A tryptophan on one of the target's helices lay at the heart of the binding site, with other aromatic side chains and an arginine close by. The target was a rhodanese domain-containing protein from Alphaproteobacteria, possibly just one domain of it, and the binder was a nanobody. All structures and changes in binding described here came from computation rather than experiment.

Target sequence: MDCVWLNSNLHNANVRIFDCSTFLNYTDDHPTKPYDVVSGFSEYKKAHIPNSAFLDLQNSFSKKGSAYSFTLPELTELAVAFQHEGVGNNCHVILYSRNGIQWATRFWWMLYVVGYKKVSILNGGFQEWLNLGLQQRLK

Starting nanobody: EVQLVESGGGLVQPGGSLRLSCAASGGTISNSFMGWFRQAPGKEREFVAAIDVELGGTAYADSVKGRFTISADNSKNTAYLQMNSLKPEDTAVYYCAKAKWYGGLDWGQGTLVTVSS

In silico complex, binder last:
Amino acid sequence: MDCVWLNSNLHNANVRIFDCSTFLNYTDDHPTKPYDVVSGFSEYKKAHIPNSAFLDLQNSFSKKGSAYSFTLPELTELAVAFQHEGVGNNCHVILYSRNGIQWATRFWWMLYVVGYKKVSILNGGFQEWLNLGLQQRLK
Amino acid sequence: EVQLVESGGGLVQPGGSLRLSCAASGGTISNSFMGWFRQAPGKEREFVAAIDVELGGTAYADSVKGRFTISADNSKNTAYLQMNSLKPEDTAVYYCAKAKWYGGLDWGQGTLVTVSS
């Protein structure tokens, strides 16, 4: 989905927009790369696409107690988590990220797994939105 | 744009094991999500397993947890599904999938797994 299209649809009640960003802070220079997972929520609060909400991958959409970061929760729990964020029947979900497409792609994948297929990823993400000078919400 | 070729399917007895491979060409699996889905006759395609190739995180459907293991080898541009303790209900065509940059999946052609006496 292109940024120009989304800009024309910011107020479409059938479109739901989500910032999917997560950051990895690497903790040393070793070839193995231990890292801290940092929520993208603070960056979302500074600026985001108008009418977008935030999806918190590690804190709300990952299995707790797993030995691996970002492990998928039980499918029923995952579906409930999406419903809680307002993903519902007939809306077209648009996903974007700030720091790499993999964060938006992961949410696309999770939605596909629970059977929600009316989903698109924003081409070029938040960086392309900014490069085109499109409106952003500050706060 | 990425081509995926599955192999390793076949006929196996209950309790047996198979290892499926999904070789990718025309693009890298690095920084990708790879997965396995399956479709039994008369049923919809269902999720089996997924891996974040860069970070190593995995996910499994409840019906295969503890029996199936997904892995990936970046140097061979290939994803794998190790299937142990196979049951007749595991009989399906197994499809490899790779997440695309813009959303959607690249799909393989599928490999048939039959679990029968």
């Amino acid at each position: 989905m292109d940024c120009v299209w989304l800009n024309s649809n910011l107020h479409n009640a059938n479109v739901r927009i989500f910032d999917c960003s997560t950051f990895l802070n690497y903790t040393d220079d070793h070839p193995t790369k231990p890292y801290d997972v940092v929520s993208g929520f603070s960056e979302y609060k500074k600026a985001h696409i108008p009418n977008s909400a935030f999806l918190d991958l590690q804190n709300s959409f990952s299995k707790k107690g797993s030995a691996y970061s970002f492990t998928l929760p039980e499918l029923t729990e995952l579906a409930v988590a999406f419903q809680h964020e307002g993903v519902g029947n007939n809306c077209h979900v648009i996903l974007y990220s700030r720091n790499g497409i993999q964060w938006a792609t992961r949410f696309w994948w999770m939605l596909y797994v629970v059977g929600y297929k009316k989903v698109s990823i924003l081409n070029g993400g938040f960086q392309e939105w900014l490069n085109l000078g499109l409106q952003q919400r500050l706060k | 744009e990425v081509q995926l070729v599955e192999s390793g399917g076949g006929l196996v007895q209950p309790g047996g094991s198979l290892r499926l491979s999904c070789a990718a060409s025309g693009g890298t699996i690095s920084n990708s999500f790879m997965g396995w889905f399956r479709q039994a006759p008369g049923k919809e395609r269902e999720f089996v397993a997924a891996i974040d190739v860069e970070l190593g995180g995995t996910a499994y459907a409840d019906s295969v947890k503890g029996r199936f293991t997904i892995s990936a080898d970046n140097s061979k541009n290939t994803a794998y599904l190790q299937m142990n303790s196979l049951k007749p209900e595991d009989t399906a065509v197994y499809y490899c999938a790779k997440a695309k940059w813009y959303g959607g999946l690249d799909w393989g052609q599928g490999t048939l797994v039959t679990v029968s006496s």

Numbering runs sequentially along each chain and follows no antibody scheme. At the outset, the nanobody's Phe37, Ala50, Ala99 and Leu105 surrounded that tryptophan, Trp109, while its Asp52 formed a salt bridge with the arginine, Arg106. Each round made substitutions in the reference, the best nanobody so far, and they were carried forward only if the variant improved on it.

## Round 1: position 34

Met34 to Phe changed a CDR1 residue that only grazed the target's Trp109. Predicted affinity held about level, and methionine stayed. The variant could not be placed with confidence, so its contacts offered no explanation.

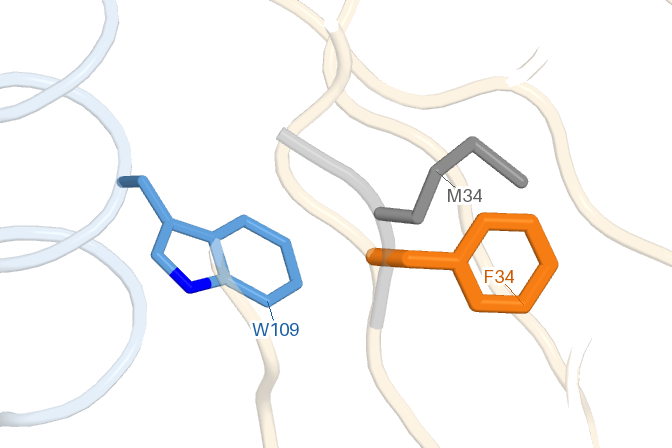
Met34 to Phe near the target's Trp109, with the old side chain gray, the new one orange and the target blue. The close-ups each come from a single predicted structure, whose polar contacts are dashed; only those that persist from model to model count as bonds in the text.

## Round 2: positions 33 and 101

Phe33 to Leu in CDR1 came with Trp101 to Leu in CDR3. The phenylalanine had rested on the target's Gln102, Thr105 and Arg106, and the tryptophan on its Ile101. Predicted affinity rose, and this variant became the reference. Leu33 now met the target's Arg106 and Trp109, while Leu101 kept the Ile101 contact and added a backbone hydrogen bond to Thr105. Smaller side chains may have let the loops settle against the helix, though neither substitution was tested alone.

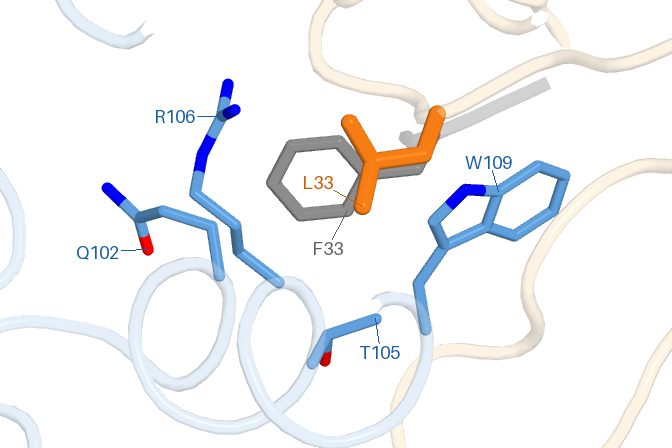
Phe33 to Leu beside the target's Gln102, Thr105, Arg106 and Trp109.

## Round 3: position 35

Gly35 to Tyr added a ring where CDR1 had scarcely reached the target's Trp109. Predicted affinity fell steeply. No reliable binding geometry emerged, and there was probably too little room for tyrosine.

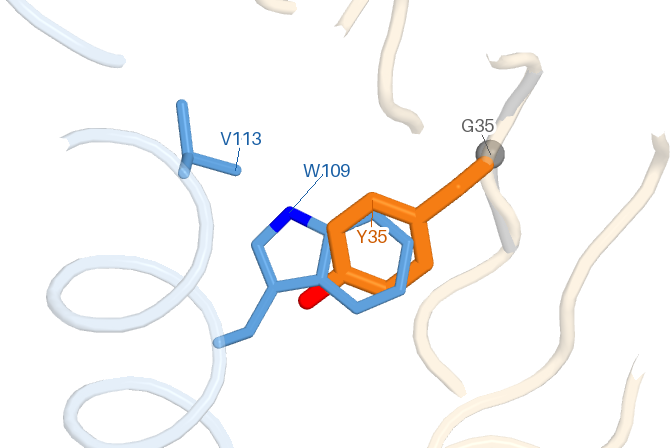
Gly35 to Tyr, overlaid on the reference pose, near the target's Trp109 and Val113.

## Round 4: positions 34 and 99

Met34 to Arg was paired with Ala99 to Phe in CDR3. The alanine had packed against the target's Trp109, which the methionine merely brushed. The result was a fall in predicted affinity, with the pose left uncertain. Phenylalanine may have crowded the tryptophan, or arginine may have disturbed a position that usually faces a nanobody's core.

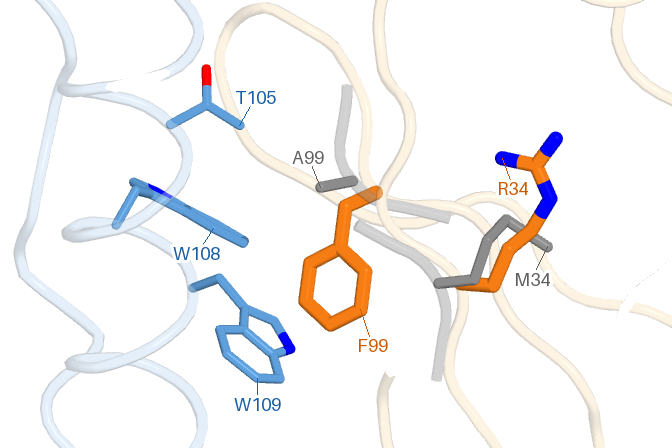
Ala99 to Phe and Met34 to Arg, with the target's Thr105, Trp108 and Trp109.

## Round 5: positions 33 and 105

Leu33 to Met and Leu105 to Arg came next. Leu33 had touched the target's Arg106 and Trp109, and Leu105, in CDR3, its Trp108, Trp109 and Tyr112. Predicted affinity fell sharply. The new contacts were unresolved, but burying a charge in that aromatic patch was a plausible cost.

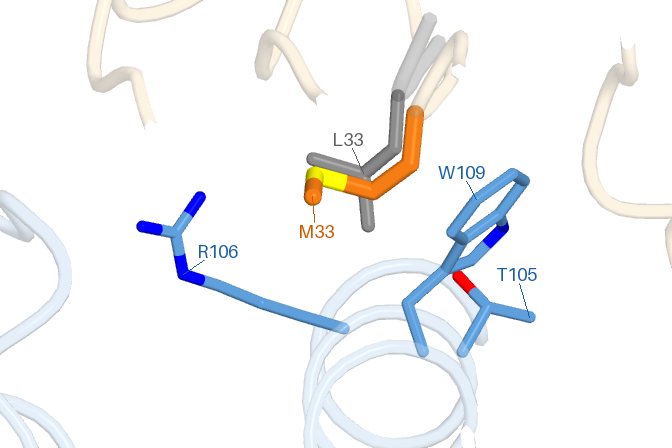
Leu33 to Met beside the target's Thr105, Arg106 and Trp109.

## Round 6: positions 35 and 105

Gly35 to Asp, at the edge of the target's Trp109, accompanied Leu105 to Phe, where leucine had covered the aromatic patch. Together they lowered predicted affinity and gave no dependable pose. An acid shielded from water or an oversized ring could each have been responsible.

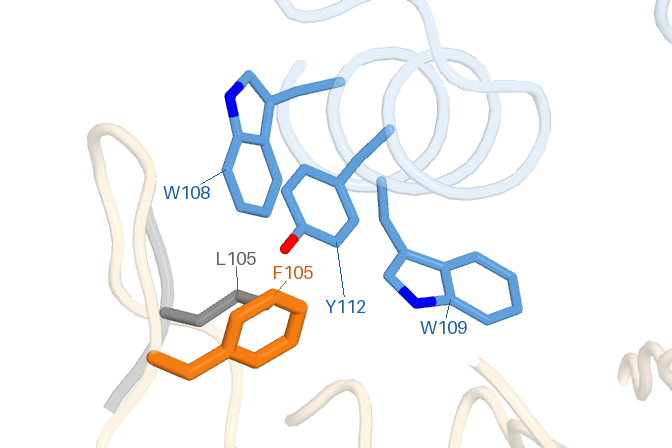
Leu105 to Phe against the target's Trp108, Trp109 and Tyr112.

## Round 7: positions 99 and 102

Ala99 to Tyr and Tyr102 to Phe both altered CDR3. Ala99 had lain on the target's Trp109, and Tyr102 on its Ile101 and Asn123. A large fall in predicted affinity followed. The placement was doubtful, but the parallel with round 4 suggested that position 99 lacked space for a ring.

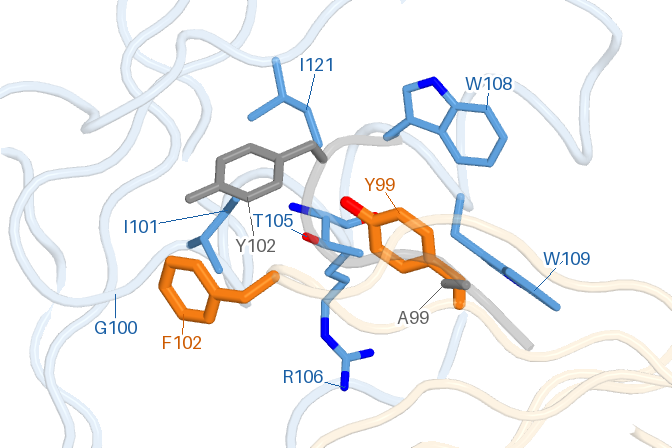
Tyr102 to Phe and Ala99 to Tyr, overlaid on the reference pose, near the target's Ile101, Trp108, Trp109 and Ile121.

## Round 8: positions 58 and 104

Thr58 to Tyr in CDR2 was combined with Gly104 to Met in CDR3. The threonine had skimmed the target's Thr71 and Leu72, and the glycine its Trp108. Predicted affinity fell far below that of the reference. Without a trustworthy pose, added bulk and lost backbone freedom both remained possible causes.

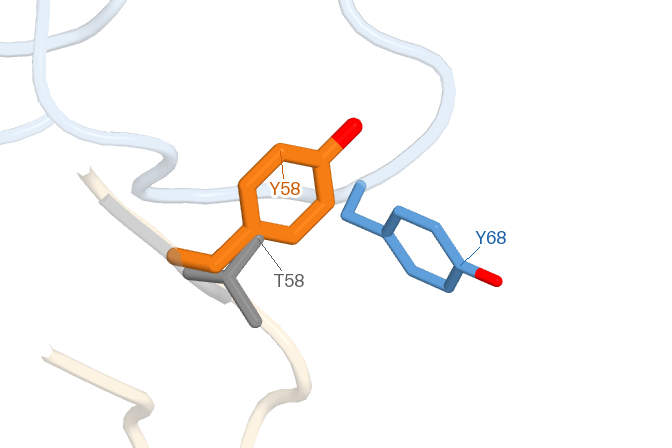
Thr58 to Tyr near the target's Tyr68.

## Round 9: positions 34 and 97

Met34 to Arg returned, now with Ala97 to Val at the base of CDR3. Both original residues had made only marginal contact with the target's Trp109. Predicted affinity fell, and the complex was poorly defined. Arginine had also featured in the loss of round 4, which cast suspicion on it without isolating its effect.

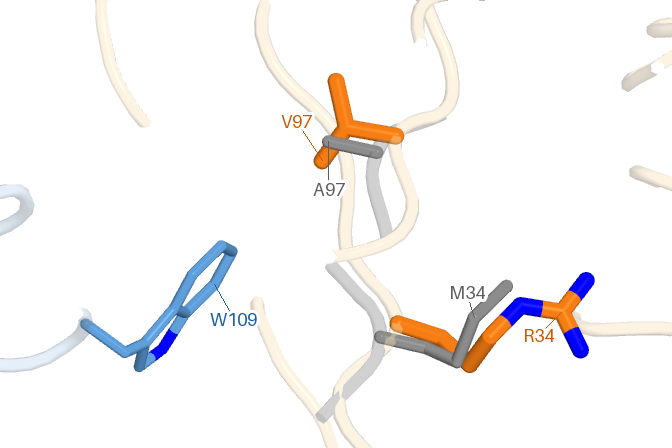
Ala97 to Val and Met34 to Arg near the target's Trp109.

## Round 10: positions 33 and 100

Leu33 to Trp replaced a contact with the target's Arg106 and Trp109, while Lys100 to Asn changed a CDR3 residue just within reach of its Thr105. Predicted affinity dropped heavily. No clear arrangement was found, although an indole may have been too large for the space leucine filled.

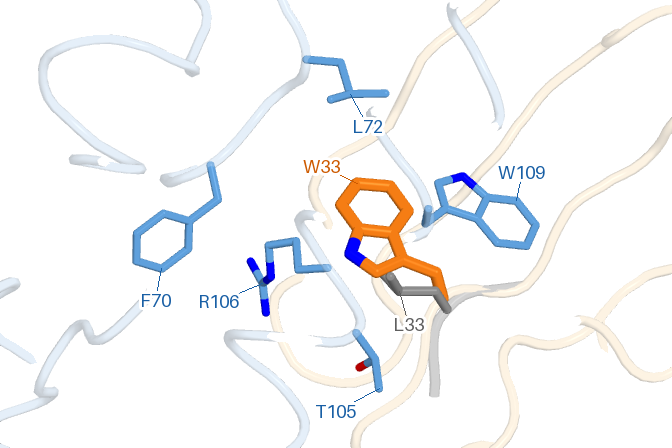
Leu33 to Trp among the target's Phe70, Leu72, Thr105, Arg106 and Trp109.

## Round 11: position 55

Leu55 to Phe was made alone, at a CDR2 residue that leaned on the target's Tyr35 and Phe70. Predicted affinity rose greatly, making this the new reference. Phe55 kept both contacts and also reached the target's Leu24 and Arg106. Its broad, flat ring probably filled this largely aromatic pocket better and offered a favorable surface to the arginine.

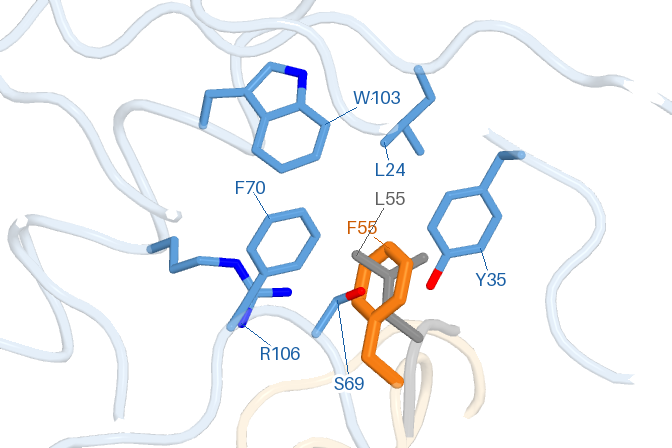
Leu55 to Phe among the target's Leu24, Tyr35, Phe70 and Arg106.

## Round 12: positions 55 and 104

Phe55 to Leu was joined by Gly104 to Ser. The ring had spanned the target's Leu24, Tyr35, Phe70 and Arg106, whereas the glycine hardly met its Trp108. Predicted affinity fell a long way. Leu55 held only the target's Phe70, and Ser104 remained as peripheral as glycine, so losing the ring was the likelier cause.

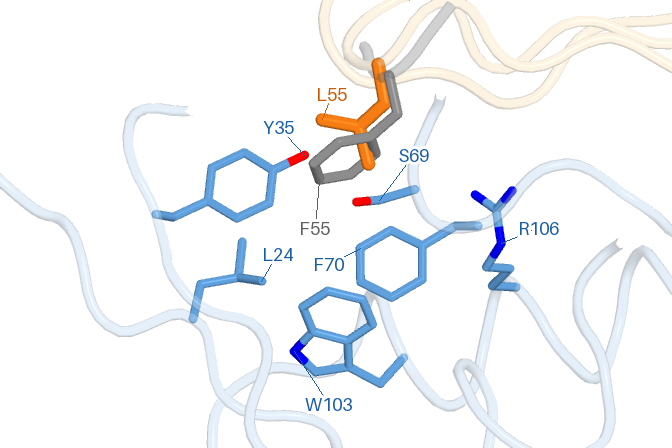
Phe55 to Leu among the target's Leu24, Tyr35, Phe70 and Arg106.

## Round 13: positions 52 and 105

Asp52 to Val changed the CDR2 partner of the target's Arg106, and Leu105 to Val shortened the side chain on its Trp108, Trp109 and Tyr112. Predicted affinity fell. The salt bridge vanished, and Val105 reached only Trp108 and Tyr112. Elsewhere, the nanobody's Phe55 and Phe37 lost their packing on Arg106 and Trp109 respectively, though its Leu33 gained the target's Thr105. Leaving the arginine unpaired was a likely penalty.

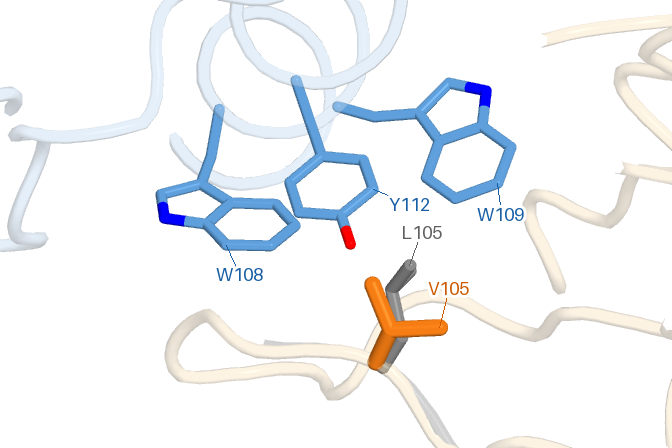
Leu105 to Val against the target's Trp108, Trp109 and Tyr112.

## Round 14: positions 33 and 55

Leu33 to Asn was tried with Phe55 to Leu. Both old residues had touched the target's Arg106, with Leu33 also on its Trp109 and Phe55 in the pocket by its Phe70. The fall in predicted affinity was large, and no pose was convincing. Removing the ring could have sufficed, so the cost of a polar residue at 33 stayed unknown.

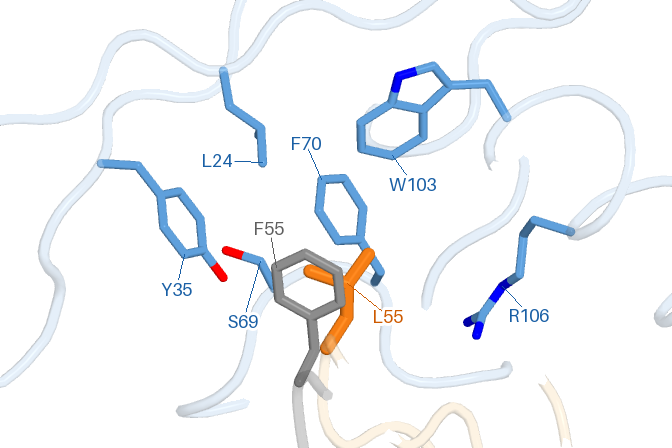
Phe55 to Leu, with the target's Leu24, Tyr35, Phe70 and Arg106.

## Round 15: positions 102 and 105

Tyr102 to Ala removed a ring from the target's Ile101, while Leu105 to Val again trimmed the residue on its aromatic patch. Predicted affinity rose, and both substitutions entered the reference. Ala102 only brushed the target's Ile101 and Ile121. Val105 kept Trp108 and Tyr112 but, like the nanobody's Phe37, no longer packed on Trp109. Meanwhile Glu54 in CDR2 gained a salt bridge to the target's Arg106. A slimmer CDR3 may have allowed that shift, and the result pointed to Asp52 to Val as the liability in round 13.

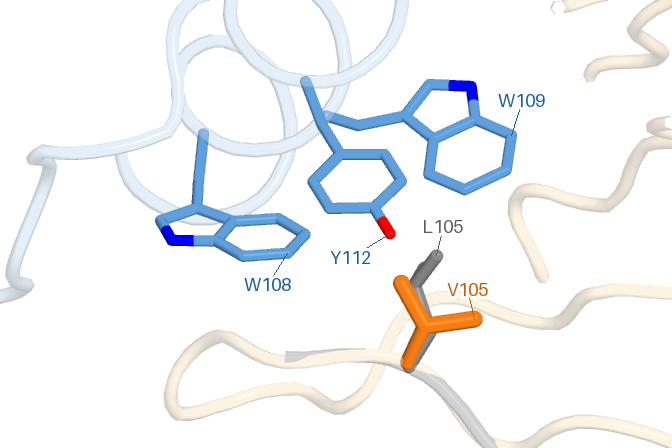
Leu105 to Val beside the target's Trp108, Trp109 and Tyr112.

## Round 16: positions 55 and 57

Phe55 to Gln and Gly57 to Glu made CDR2 more polar. Phe55 had occupied the pocket by the target's Phe70, and Gly57 had lightly touched its Tyr68 and Thr71. Predicted affinity fell severely. The geometry was uncertain, but glutamine was probably a poor stand-in for the ring, and glutamate may have added strain.

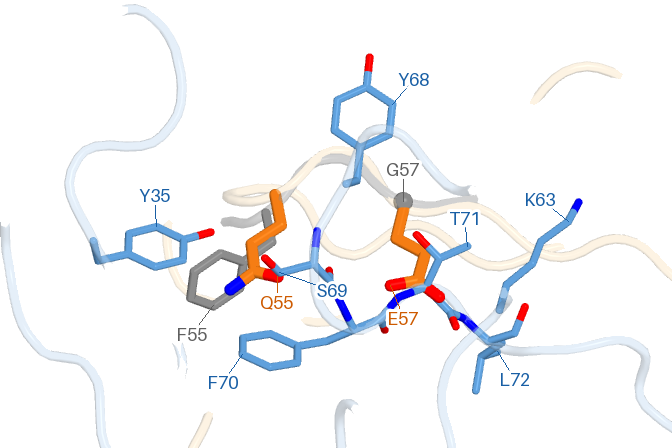
Phe55 to Gln and Gly57 to Glu, overlaid on the reference pose, near the target's Tyr35, Tyr68, Phe70 and Thr71.

## Round 17: position 101

Leu101 to Ile reshaped a residue that lay against the target's Ile101 and made a backbone hydrogen bond to its Thr105. Predicted affinity was essentially unchanged, and leucine stayed. Isoleucine preserved both interactions and added packing on the target's Gln102 and Thr105, apparently to little benefit.

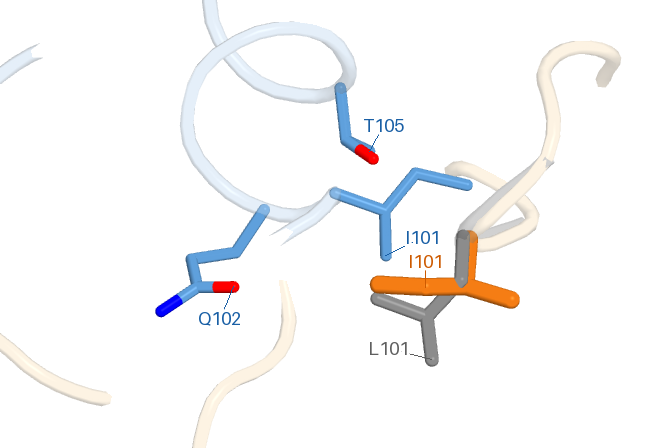
Leu101 to Ile beside the target's Ile101, Gln102 and Thr105.

## The resulting design

The best design was that of round 15, with predicted affinity far above the start and a confidently modelled interface. It carried Phe33 to Leu, Leu55 to Phe, Trp101 to Leu, Tyr102 to Ala and Leu105 to Val.

Final nanobody: EVQLVESGGGLVQPGGSLRLSCAASGGTISNSLMGWFRQAPGKEREFVAAIDVEFGGTAYADSVKGRFTISADNSKNTAYLQMNSLKPEDTAVYYCAKAKLAGGVDWGQGTLVTVSS

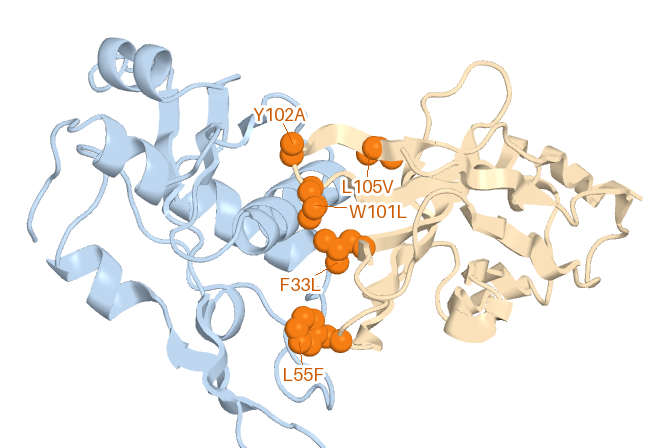
The whole final complex, with the target pale blue, the nanobody pale orange and side chains that differ from the start as orange spheres.

The predictions most clearly favored an aromatic ring at binder position 55, set among the target's Leu24, Tyr35, Phe70 and Arg106. They also favored acids at 52 and 54 to pair with that arginine. Along the helix, modest aliphatic side chains suited the binder: leucine at 33, leucine or isoleucine at 101, and valine at 105 together with alanine at 102. Its Ala99 and Ala59 lay on the target's Trp109 and Leu72. The framework completed the interface, with Phe37 and Trp107 on the target's Tyr112, Phe47 on its Leu75 and Val113, and Lys65 paired with its Glu74.

The predictions disfavored leucine at binder position 55 and tyrosine at 35. Less certainly, because the substitutions came in pairs, they disfavored rings at 99, tryptophan at 33, glutamine at 55, charges at 34, 35 or 105, and loss of the acid at 52. Overall, they favored small, uncharged residues facing the target's Trp109, with a ring and complementary charge around its Arg106.